Biochemist: The target's only tryptophan lies on a beta sheet rich in aromatic rings, and a 68-residue minibinder is modelled against that sheet.

The target is S-adenosylmethionine decarboxylase proenzyme from an Aerophobetes bacterium: MRRRDNFGLHIVSDLYGCHPERMGNMEEIERVMKTAVKKANLTEIKSYFHQFEPYDGVTGFVLLAESHIAVHTWPEYGYVSLDVYSCGSPDSSFSAHKRIVDFFKPEKISTNIFKRGKLDESHSRTNIETISQRT

The binder starts as: NNQFKTAEDRVFLLFYLDHVEGMREFYRRQAEEAGPDTKEGRMAAYPADKFAQLVAQARRNIAAIDAQ

Predicted starting complex, target first:
């Protein structure tokens, strides 16, 4: 027996050309992520933030009810991996996603959207690329 | 190093582990699809390697709780 009327969205974005100073400040990244959660009317259960040497890369993971928001930064490459998974309103997921992206100010974004939360399910993947600036 | 100690921390780590395992597979597949001799494949290898390390660390943290 199988009947599914609802699913979660998993938004996975690769942010390129980000400013290094925004990627190495763990306290500011935490503030931005938690603000994004609050502004999207999502509820944090618990979070984990850690900063790595030698390049000050940051991992931020915010657990929500049956979902999460995560950021992993590579200042040495100007690269951020951002993922937002939520079973709630797509508007809440996109709102949180946009606020975090705006903080990092990437030159280029590559976004993959998956249904049902499995990243290896290519049949439900949608890819969107956005270039913020070309010079 | 051992900020994770309680049963509640273990539950949190299981969600975190699921996340980093999924991201490892996502980037591994991207690197495989693009091929190791392409720029796209090499760029995906960075996060693939990082997430593999994070998986190992999460598993060690869970094991440390279980050993208490």
């Amino acid at each position: 027996m199988r009947r599914r009327d609802n699913f979660g969205l998993h938004i996975v974005s690769d942010l390129y050309g980000c400013h290094p100073e925004r990627m190495g400040n763990m306290e500011e990244i935490e503030r931005v992520m938690k603000t994004a959660v609050k502004k999207a009317n999502l509820t944090e259960i618990k979070s984990y933030f850690h900063q790595f040497e030698p390049y000050d890369g940051v991992t931020g993971f915010v657990l929500l009810a049956e979902s999460h928001i995560a950021v992993h930064t590579w200042p040495e490459y100007g690269y951020v991996s951002l993922d937002v998974y939520s079973c709630g309103s797509p508007d809440s997921s996109f709102s949180a996603h946009k606020r975090i992206v705006d903080f990092f100010k990437p030159e280029k974004i590559s976004t993959n959207i998956f249904k049902r939360g499995k990243l290896d399910e290519s049949h439900s993947r949608t890819n969107i690329e956005t270039i913020s600036q070309r010079t | 190093n051992n900020q994770f100690k309680t049963a509640e921390d273990r539950v949190f780590l299981l969600f975190y582990l699921d996340h980093v395992e999924g991201m490892r597979e996502f980037y591994r597949r991207q690197a495989e699809e693009a091929g190791p001799d392409t720029k796209e494949g090499r760029m995906a290898a960075y996060p693939a390697d990082k997430f593999a390390q994070l998986v190992a660390q999460a598993r060690r943290n869970i094991a440390a709780i279980d050993a208490q």

How do they meet?

Structural biologist: Every structure and outcome here comes from computation, and none from measurement. The binder's first helix crosses target Tyr48, Phe61 and Leu63, and its second covers target Phe52 and that tryptophan, Trp74.

Biochemist: What does F12Y do in the first helix?

Structural biologist: Predicted affinity is about the same, so the starting design stays. Binder Phe12 rests against target Lys46, Ser47, Tyr48, Phe61 and Leu63. Tyrosine keeps only Lys46 and Leu63, and the contacts don't explain why that goes unpunished.

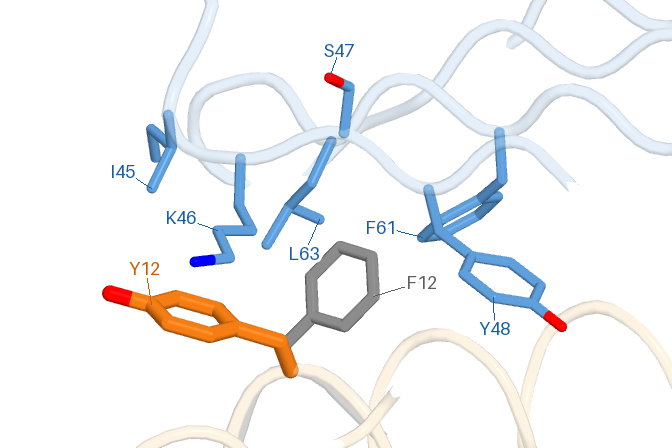
F12Y, with the old side chain gray, the new one orange, and target residues including Lys46, Tyr48 and Leu63 blue. These views use one predicted model apiece and draw its polar contacts as dashes; a bond that most other predictions lack is treated as absent in the text.

Biochemist: And L54Q, in the second helix?

Structural biologist: That mutant is inferior by the score. Glutamine still touches target Phe52, as leucine does, and adds a hydrogen bond to target Thr59, while binder Arg29 loses its bond to the backbone of target Asp120. A polar amide probably suits the Phe52 ring less than a hydrocarbon does.

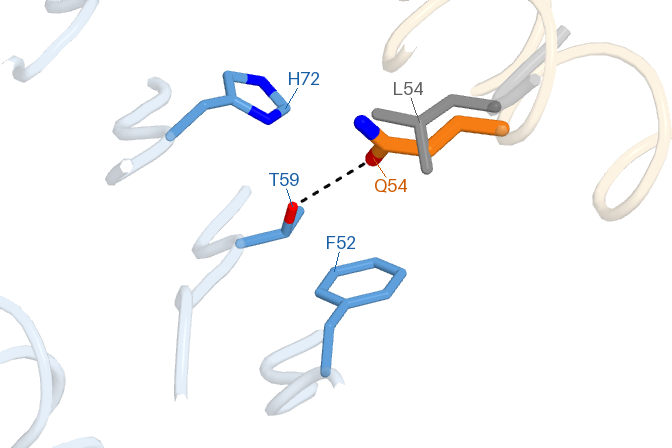
L54Q beside target Phe52, Thr59 and His72.

Biochemist: What about Y46H, in the same helix?

Structural biologist: Predicted affinity is higher, making this the best design so far. Either ring lies against target Tyr77. Binder Arg29 loses its backbone bond here too, but binder Met43 now reaches target Tyr79, so the smaller ring may let the helix settle closer.

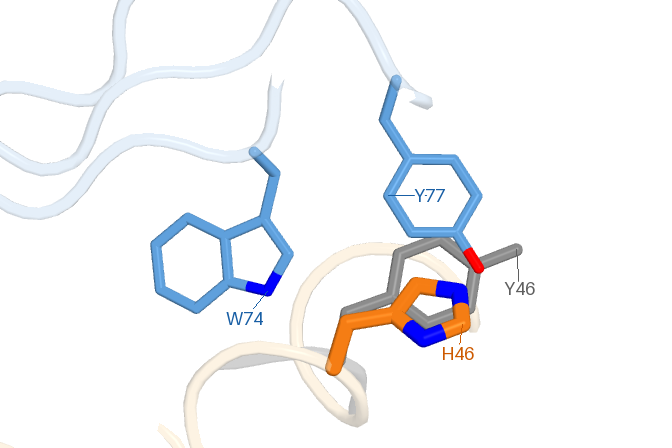
Y46H beside target Trp74 and Tyr77.

Biochemist: With His46 carried forward, how does Q57F fare?

Structural biologist: It is about level by the score and isn't kept. Gln57, in the binder's second helix, has no steady partner, whereas phenylalanine meets target Tyr48. The pose shifts, bringing binder Phe15 onto target Phe61 but breaking the bond from binder His19 to target His68, among other trades that may cancel out.

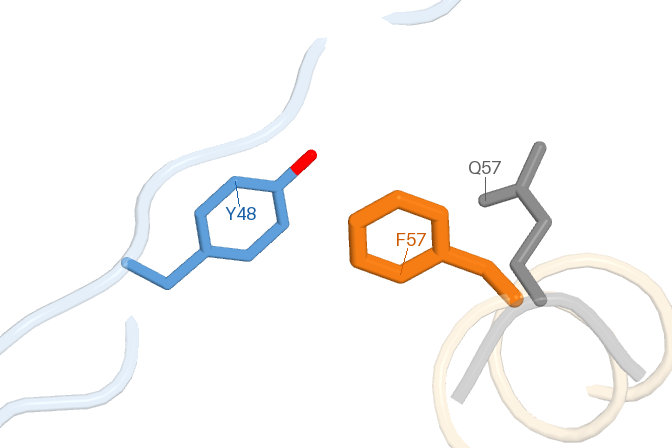
Q57F near target Tyr48, with the old binder laid onto the new pose.

Biochemist: And Y16M/F26Y/Y27F, all in the first helix?

Structural biologist: Predicted affinity is far lower. Binder Met16 retains the contacts with target Tyr48 and Phe61, but position 26 lets go of target Val12 and Phe114. Without its hydroxyl, binder residue 27 trades hydrogen bonds to target Asp14, Tyr79 and Ser81 for contact with Trp74. That is a plausible cost, though the mutant doesn't separate the changes.

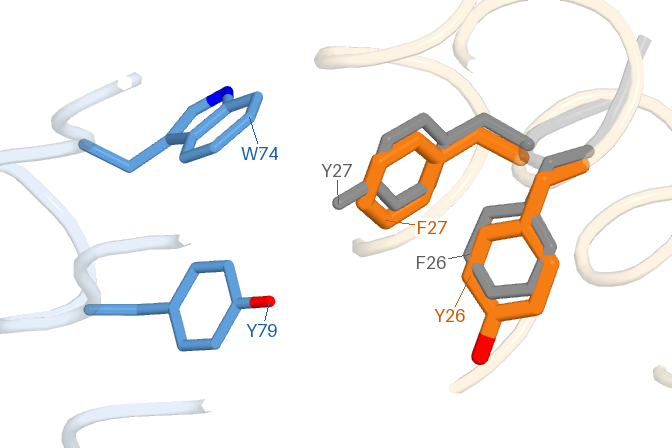
Y27F and F26Y near target Trp74 and Tyr79, with the old binder laid onto the new pose.

Biochemist: What if Y16F removes only that residue's hydroxyl?

Structural biologist: The score hardly moves, and Tyr16 stays. Phenylalanine holds target Tyr48 and Phe61 and adds Thr59. In a shifted pose, binder His46 and Lys50 gain polar contacts with target Glu76 while some first-helix contacts go. The hydroxyl looks dispensable.

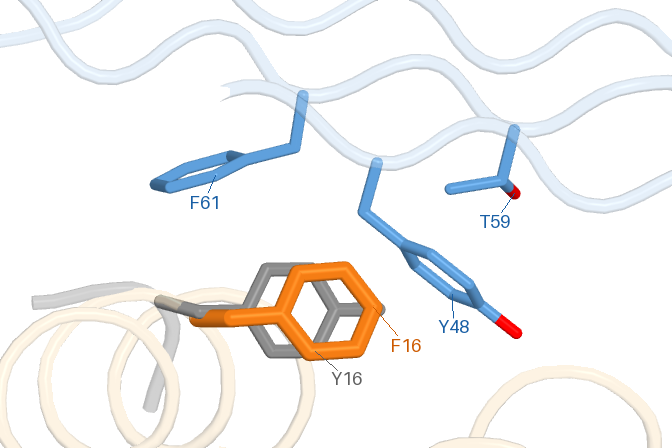
Y16F among target Tyr48, Thr59 and Phe61.

Biochemist: How about Q3L, in the binder's opening loop?

Structural biologist: Predicted affinity is essentially unchanged, so it isn't adopted. Glutamine leans on target Tyr48 and leucine only grazes it, which suggests that this contact contributes little.

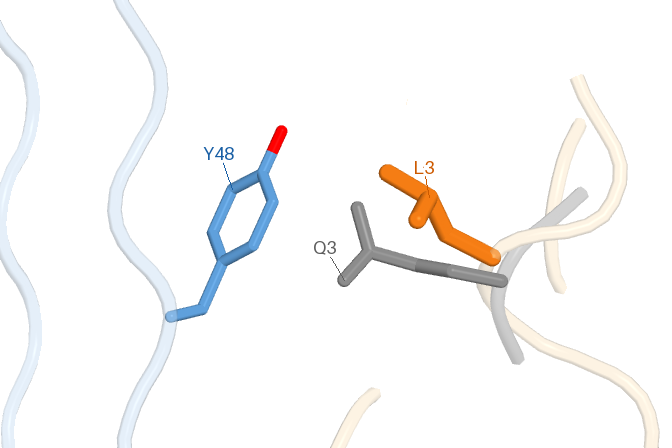
Q3L next to target Tyr48.

Biochemist: And K50R, in the second helix?

Structural biologist: It is superior by the score and joins His46 in the best design so far. Like lysine, arginine lies against target Phe52 and Trp74, but it also hydrogen-bonds to the backbone of target Thr73. Its flat, charged guanidinium group probably suits both the rings and the backbone carbonyl. Binder Phe51 also gains target Trp74, and binder Leu54 gains target Thr59, although a few first-helix contacts are lost.

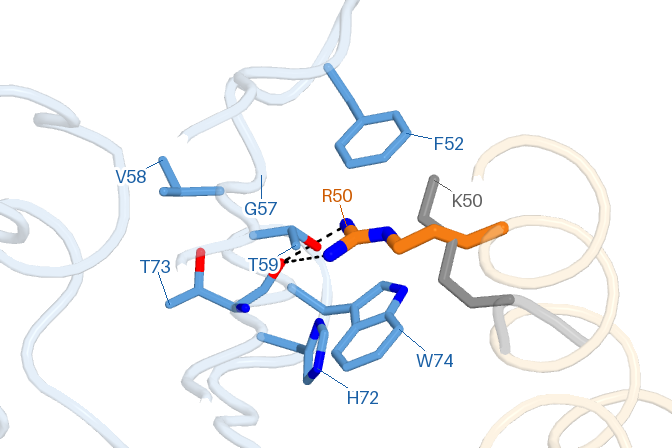
K50R with target Phe52, Thr73 and Trp74.

Biochemist: What happens with H19K, in the first helix?

Structural biologist: Predicted affinity is lower than for the Arg50 design. Binder His19 fits against target Phe61, Ala70 and Asp83 and hydrogen-bonds to His72. Of those partners, lysine keeps only Phe61. Even with an aspartate nearby, a compact polar ring seems to serve better than a flexible positive chain.

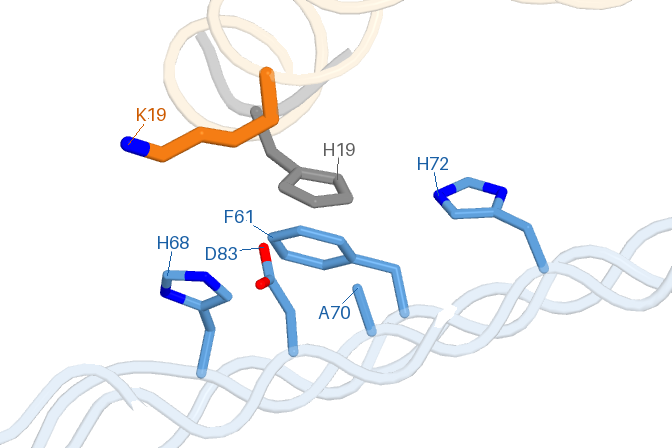
H19K among target Phe61, Ala70, His72 and Asp83.

Biochemist: And F12Y/M23E/R50K?

Structural biologist: The mutant is far inferior by the score, and its placement is too uncertain to describe new contacts. It gives up the arginine that bonds to target Thr73, and puts a negative charge where binder Met23 only brushes target His72 and Ser81. F12Y alone is neutral in the starting design, but I can't divide the blame here.

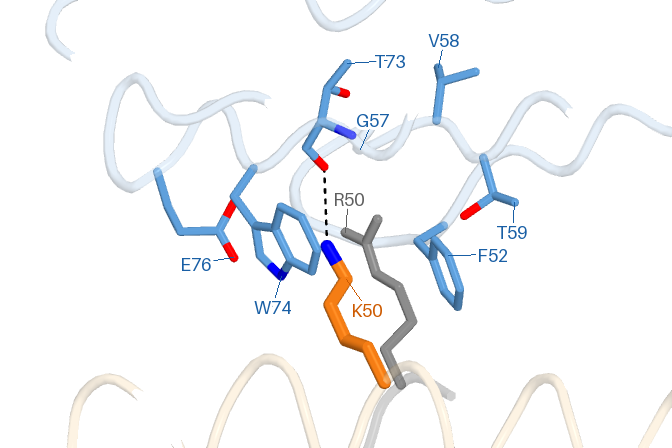
R50K near target Phe52, Thr73, Trp74 and Glu76.

Biochemist: What does Y16M do on its own?

Structural biologist: It lowers predicted affinity. Methionine touches target Tyr48 and Phe61 just as tyrosine does, but binder His19 loses target Ala70 and Asp83, and binder Tyr27 loses its bond to target Tyr79. Despite new contacts from binder Phe15 and Val20, the helix may sit less well without a ring here.

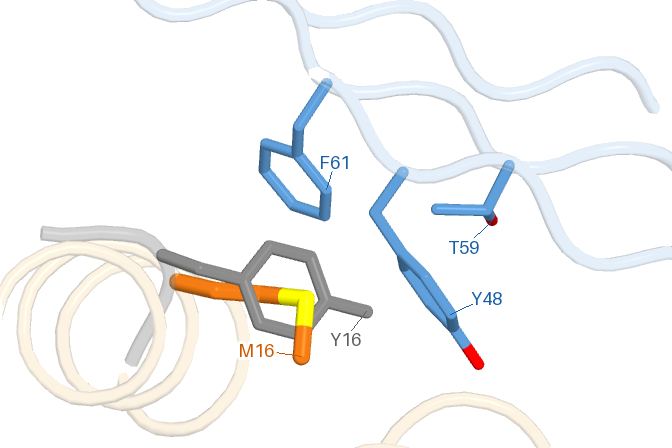
Y16M beside target Tyr48, Thr59 and Phe61.

Biochemist: And Y16F, now that Arg50 is present?

Structural biologist: Again it roughly ties by the score, and Tyr16 remains. Both rings contact target Tyr48 and Phe61. Binder Arg50 picks up bonds to target Thr59 and the Val58 backbone without evident benefit. Set beside methionine, this suggests that the ring is what position 16 needs.

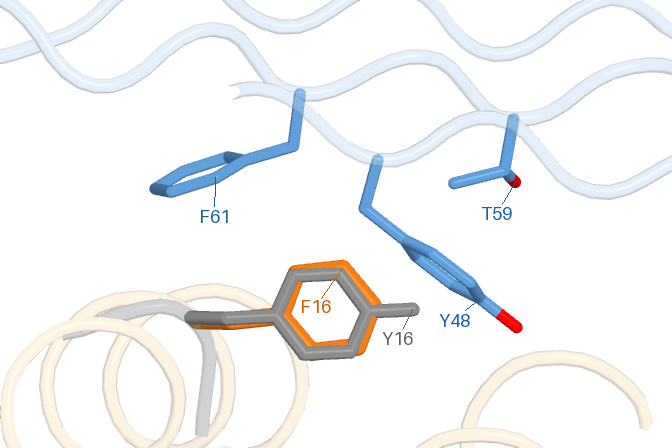
Y16F against target Tyr48, Thr59 and Phe61.

Biochemist: How does H19Y/Y27I/L54Y come out?

Structural biologist: Much lower in predicted affinity, with no reliable binding arrangement. The changes remove the side chains that hydrogen-bond to target His72 and Tyr79, and add bulk where binder Leu54 meets target Phe52 and Thr59. Lost bonds and crowding could both contribute.

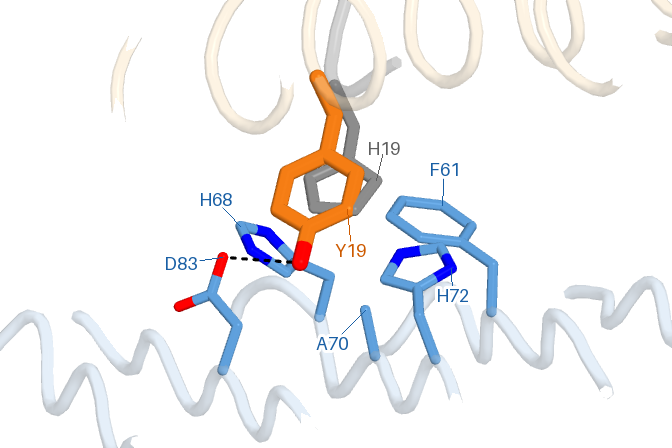
H19Y among target Phe61, His68, His72 and Asp83.

Biochemist: What about F4E/R50L/F51Y?

Structural biologist: By the score it is far inferior, and the pose moves. Binder Phe4 covers target Lys46 and Tyr48, whereas glutamate finds no lasting partner. Binder Leu50 touches target Trp74 and Tyr77 but gives up Phe52 and the Thr73 bond. Binder Tyr51 keeps target His72 and Trp74 and adds a hydrogen bond to Ser81, which doesn't rescue the combination.

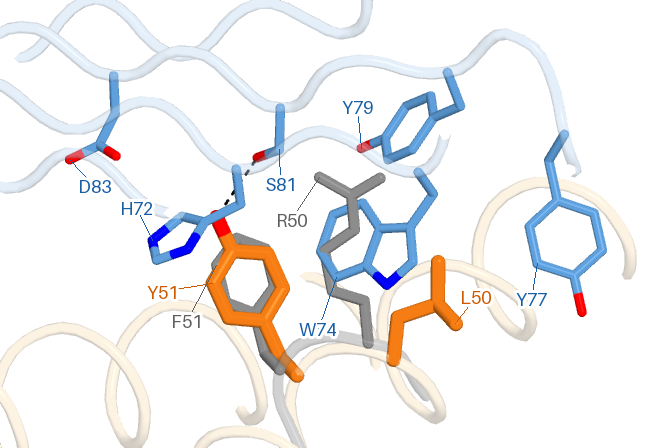
R50L and F51Y near target His72, Trp74, Tyr77 and Ser81, with the old binder laid onto the new pose.

Biochemist: And F4A/F51I/L54D?

Structural biologist: Predicted affinity is far lower, and the binder can't be placed with confidence. Alanine removes the loop's ring, isoleucine removes the ring against target His72 and Trp74, and aspartate brings a charge to the position facing target Phe52. Together they probably strip away too much hydrophobic surface.

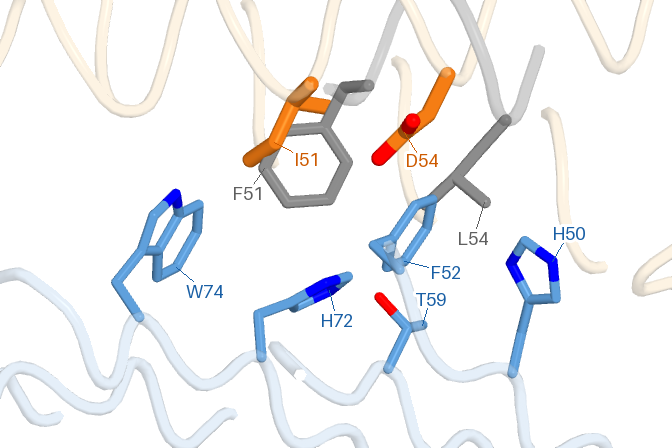
L54D and F51I near target Phe52, Thr59, His72 and Trp74.

Biochemist: What comes of H19V/H46Q/R50Y?

Structural biologist: A mutant greatly inferior by the score, with no trustworthy pose. The replaced side chains hydrogen-bond to target His72, Tyr77 and the Thr73 backbone, respectively. Disturbing polar anchors on both helices may be the cause, but no single change is isolated.

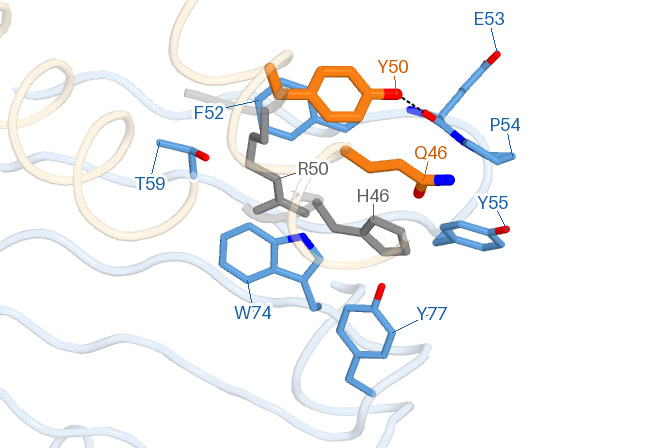
R50Y and H46Q near target Phe52, Trp74 and Tyr77.

Biochemist: And F4I by itself?

Structural biologist: Its predicted affinity is lower. Phenylalanine reaches from the binder's loop to target Lys46 and Tyr48, while isoleucine makes no stable contact. Being hydrophobic seems insufficient here without the ring's reach and flat face.

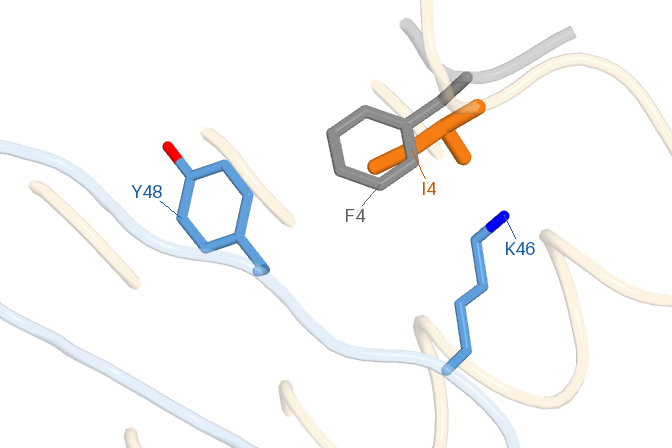
F4I beside target Lys46 and Tyr48.

Biochemist: How about Q3I/F12I/F51I?

Structural biologist: That one is far inferior by the score, and its position on the target is unresolved. Besides altering the loop beside target Tyr48, it loses the binder's Phe12 ring from the patch around target Phe61 and Leu63, and its Phe51 ring from target His72 and Trp74. Short, branched isoleucines probably can't cover those surfaces.

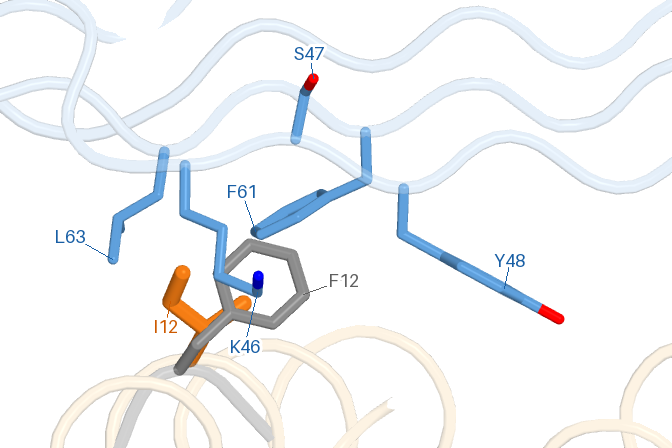
F12I near target Lys46, Tyr48, Phe61 and Leu63, with the mutant laid onto the earlier design's pose.

Biochemist: And Q3E/P47I/L54M?

Structural biologist: Predicted affinity is higher, and all three changes are kept. Binder residue 3 leaves target Tyr48 and only skims Lys46. In the second helix, Pro47 touches target Trp74, while isoleucine spans both Trp74 and Tyr79 and restores a backbone amide hydrogen, which may steady the helix. Binder Met54 keeps leucine's partners, target Phe52 and Thr59. Binder Met43 also gains target Tyr79, and binder Arg50 adds bonds to target Thr59 and the Val58 backbone. The credit belongs to the set.

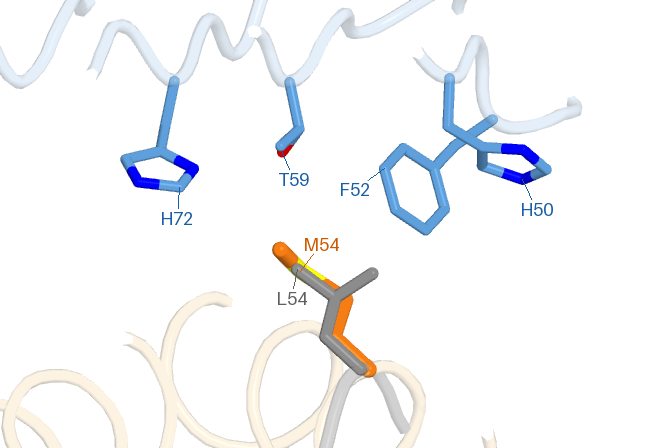
L54M beside target Phe52, Thr59 and His72.

Biochemist: Which design is best overall?

Structural biologist: That one, carrying Q3E/Y46H/P47I/K50R/L54M. It is far superior to the start by the score, and its interface is confidently predicted.

Its sequence is: NNEFKTAEDRVFLLFYLDHVEGMREFYRRQAEEAGPDTKEGRMAAHIADRFAQMVAQARRNIAAIDAQ

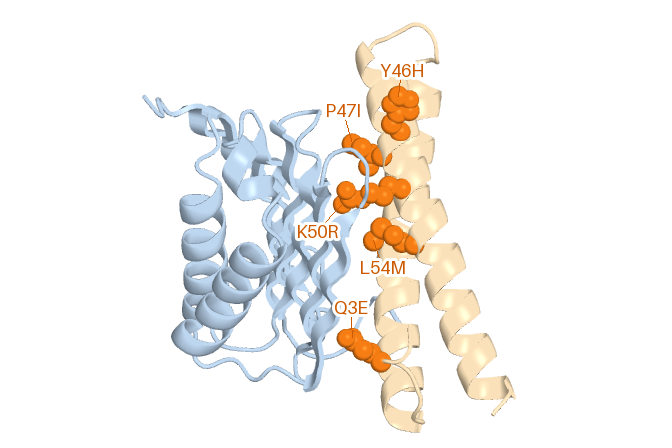
The final complex, with the target pale blue, the binder pale orange, and side chains that differ from the start as orange spheres.

Biochemist: So what does this target want from a binder?

Structural biologist: The predictions favor aromatic rings at binder positions 4, 12 and 16, over the patch formed by target Lys46, Tyr48, Phe61 and Leu63. Phenylalanine or tyrosine serves at 12 and 16. They favor binder His19 bonded to target His72, and probably binder Tyr27 and Phe51, though those two are only altered in combinations.

Along the second helix, they favor histidine at 46 beside target Tyr77, and arginine at 50, lying against target Phe52 and Trp74 while bonding to the backbone. Hydrophobic Ile47 and Met54 are favored as part of a set with Glu3.

They argue against swapping the rings at 4 and 16 for nonaromatic chains, against lysine at 19, and against a polar side chain at 54, even one that gains a hydrogen bond.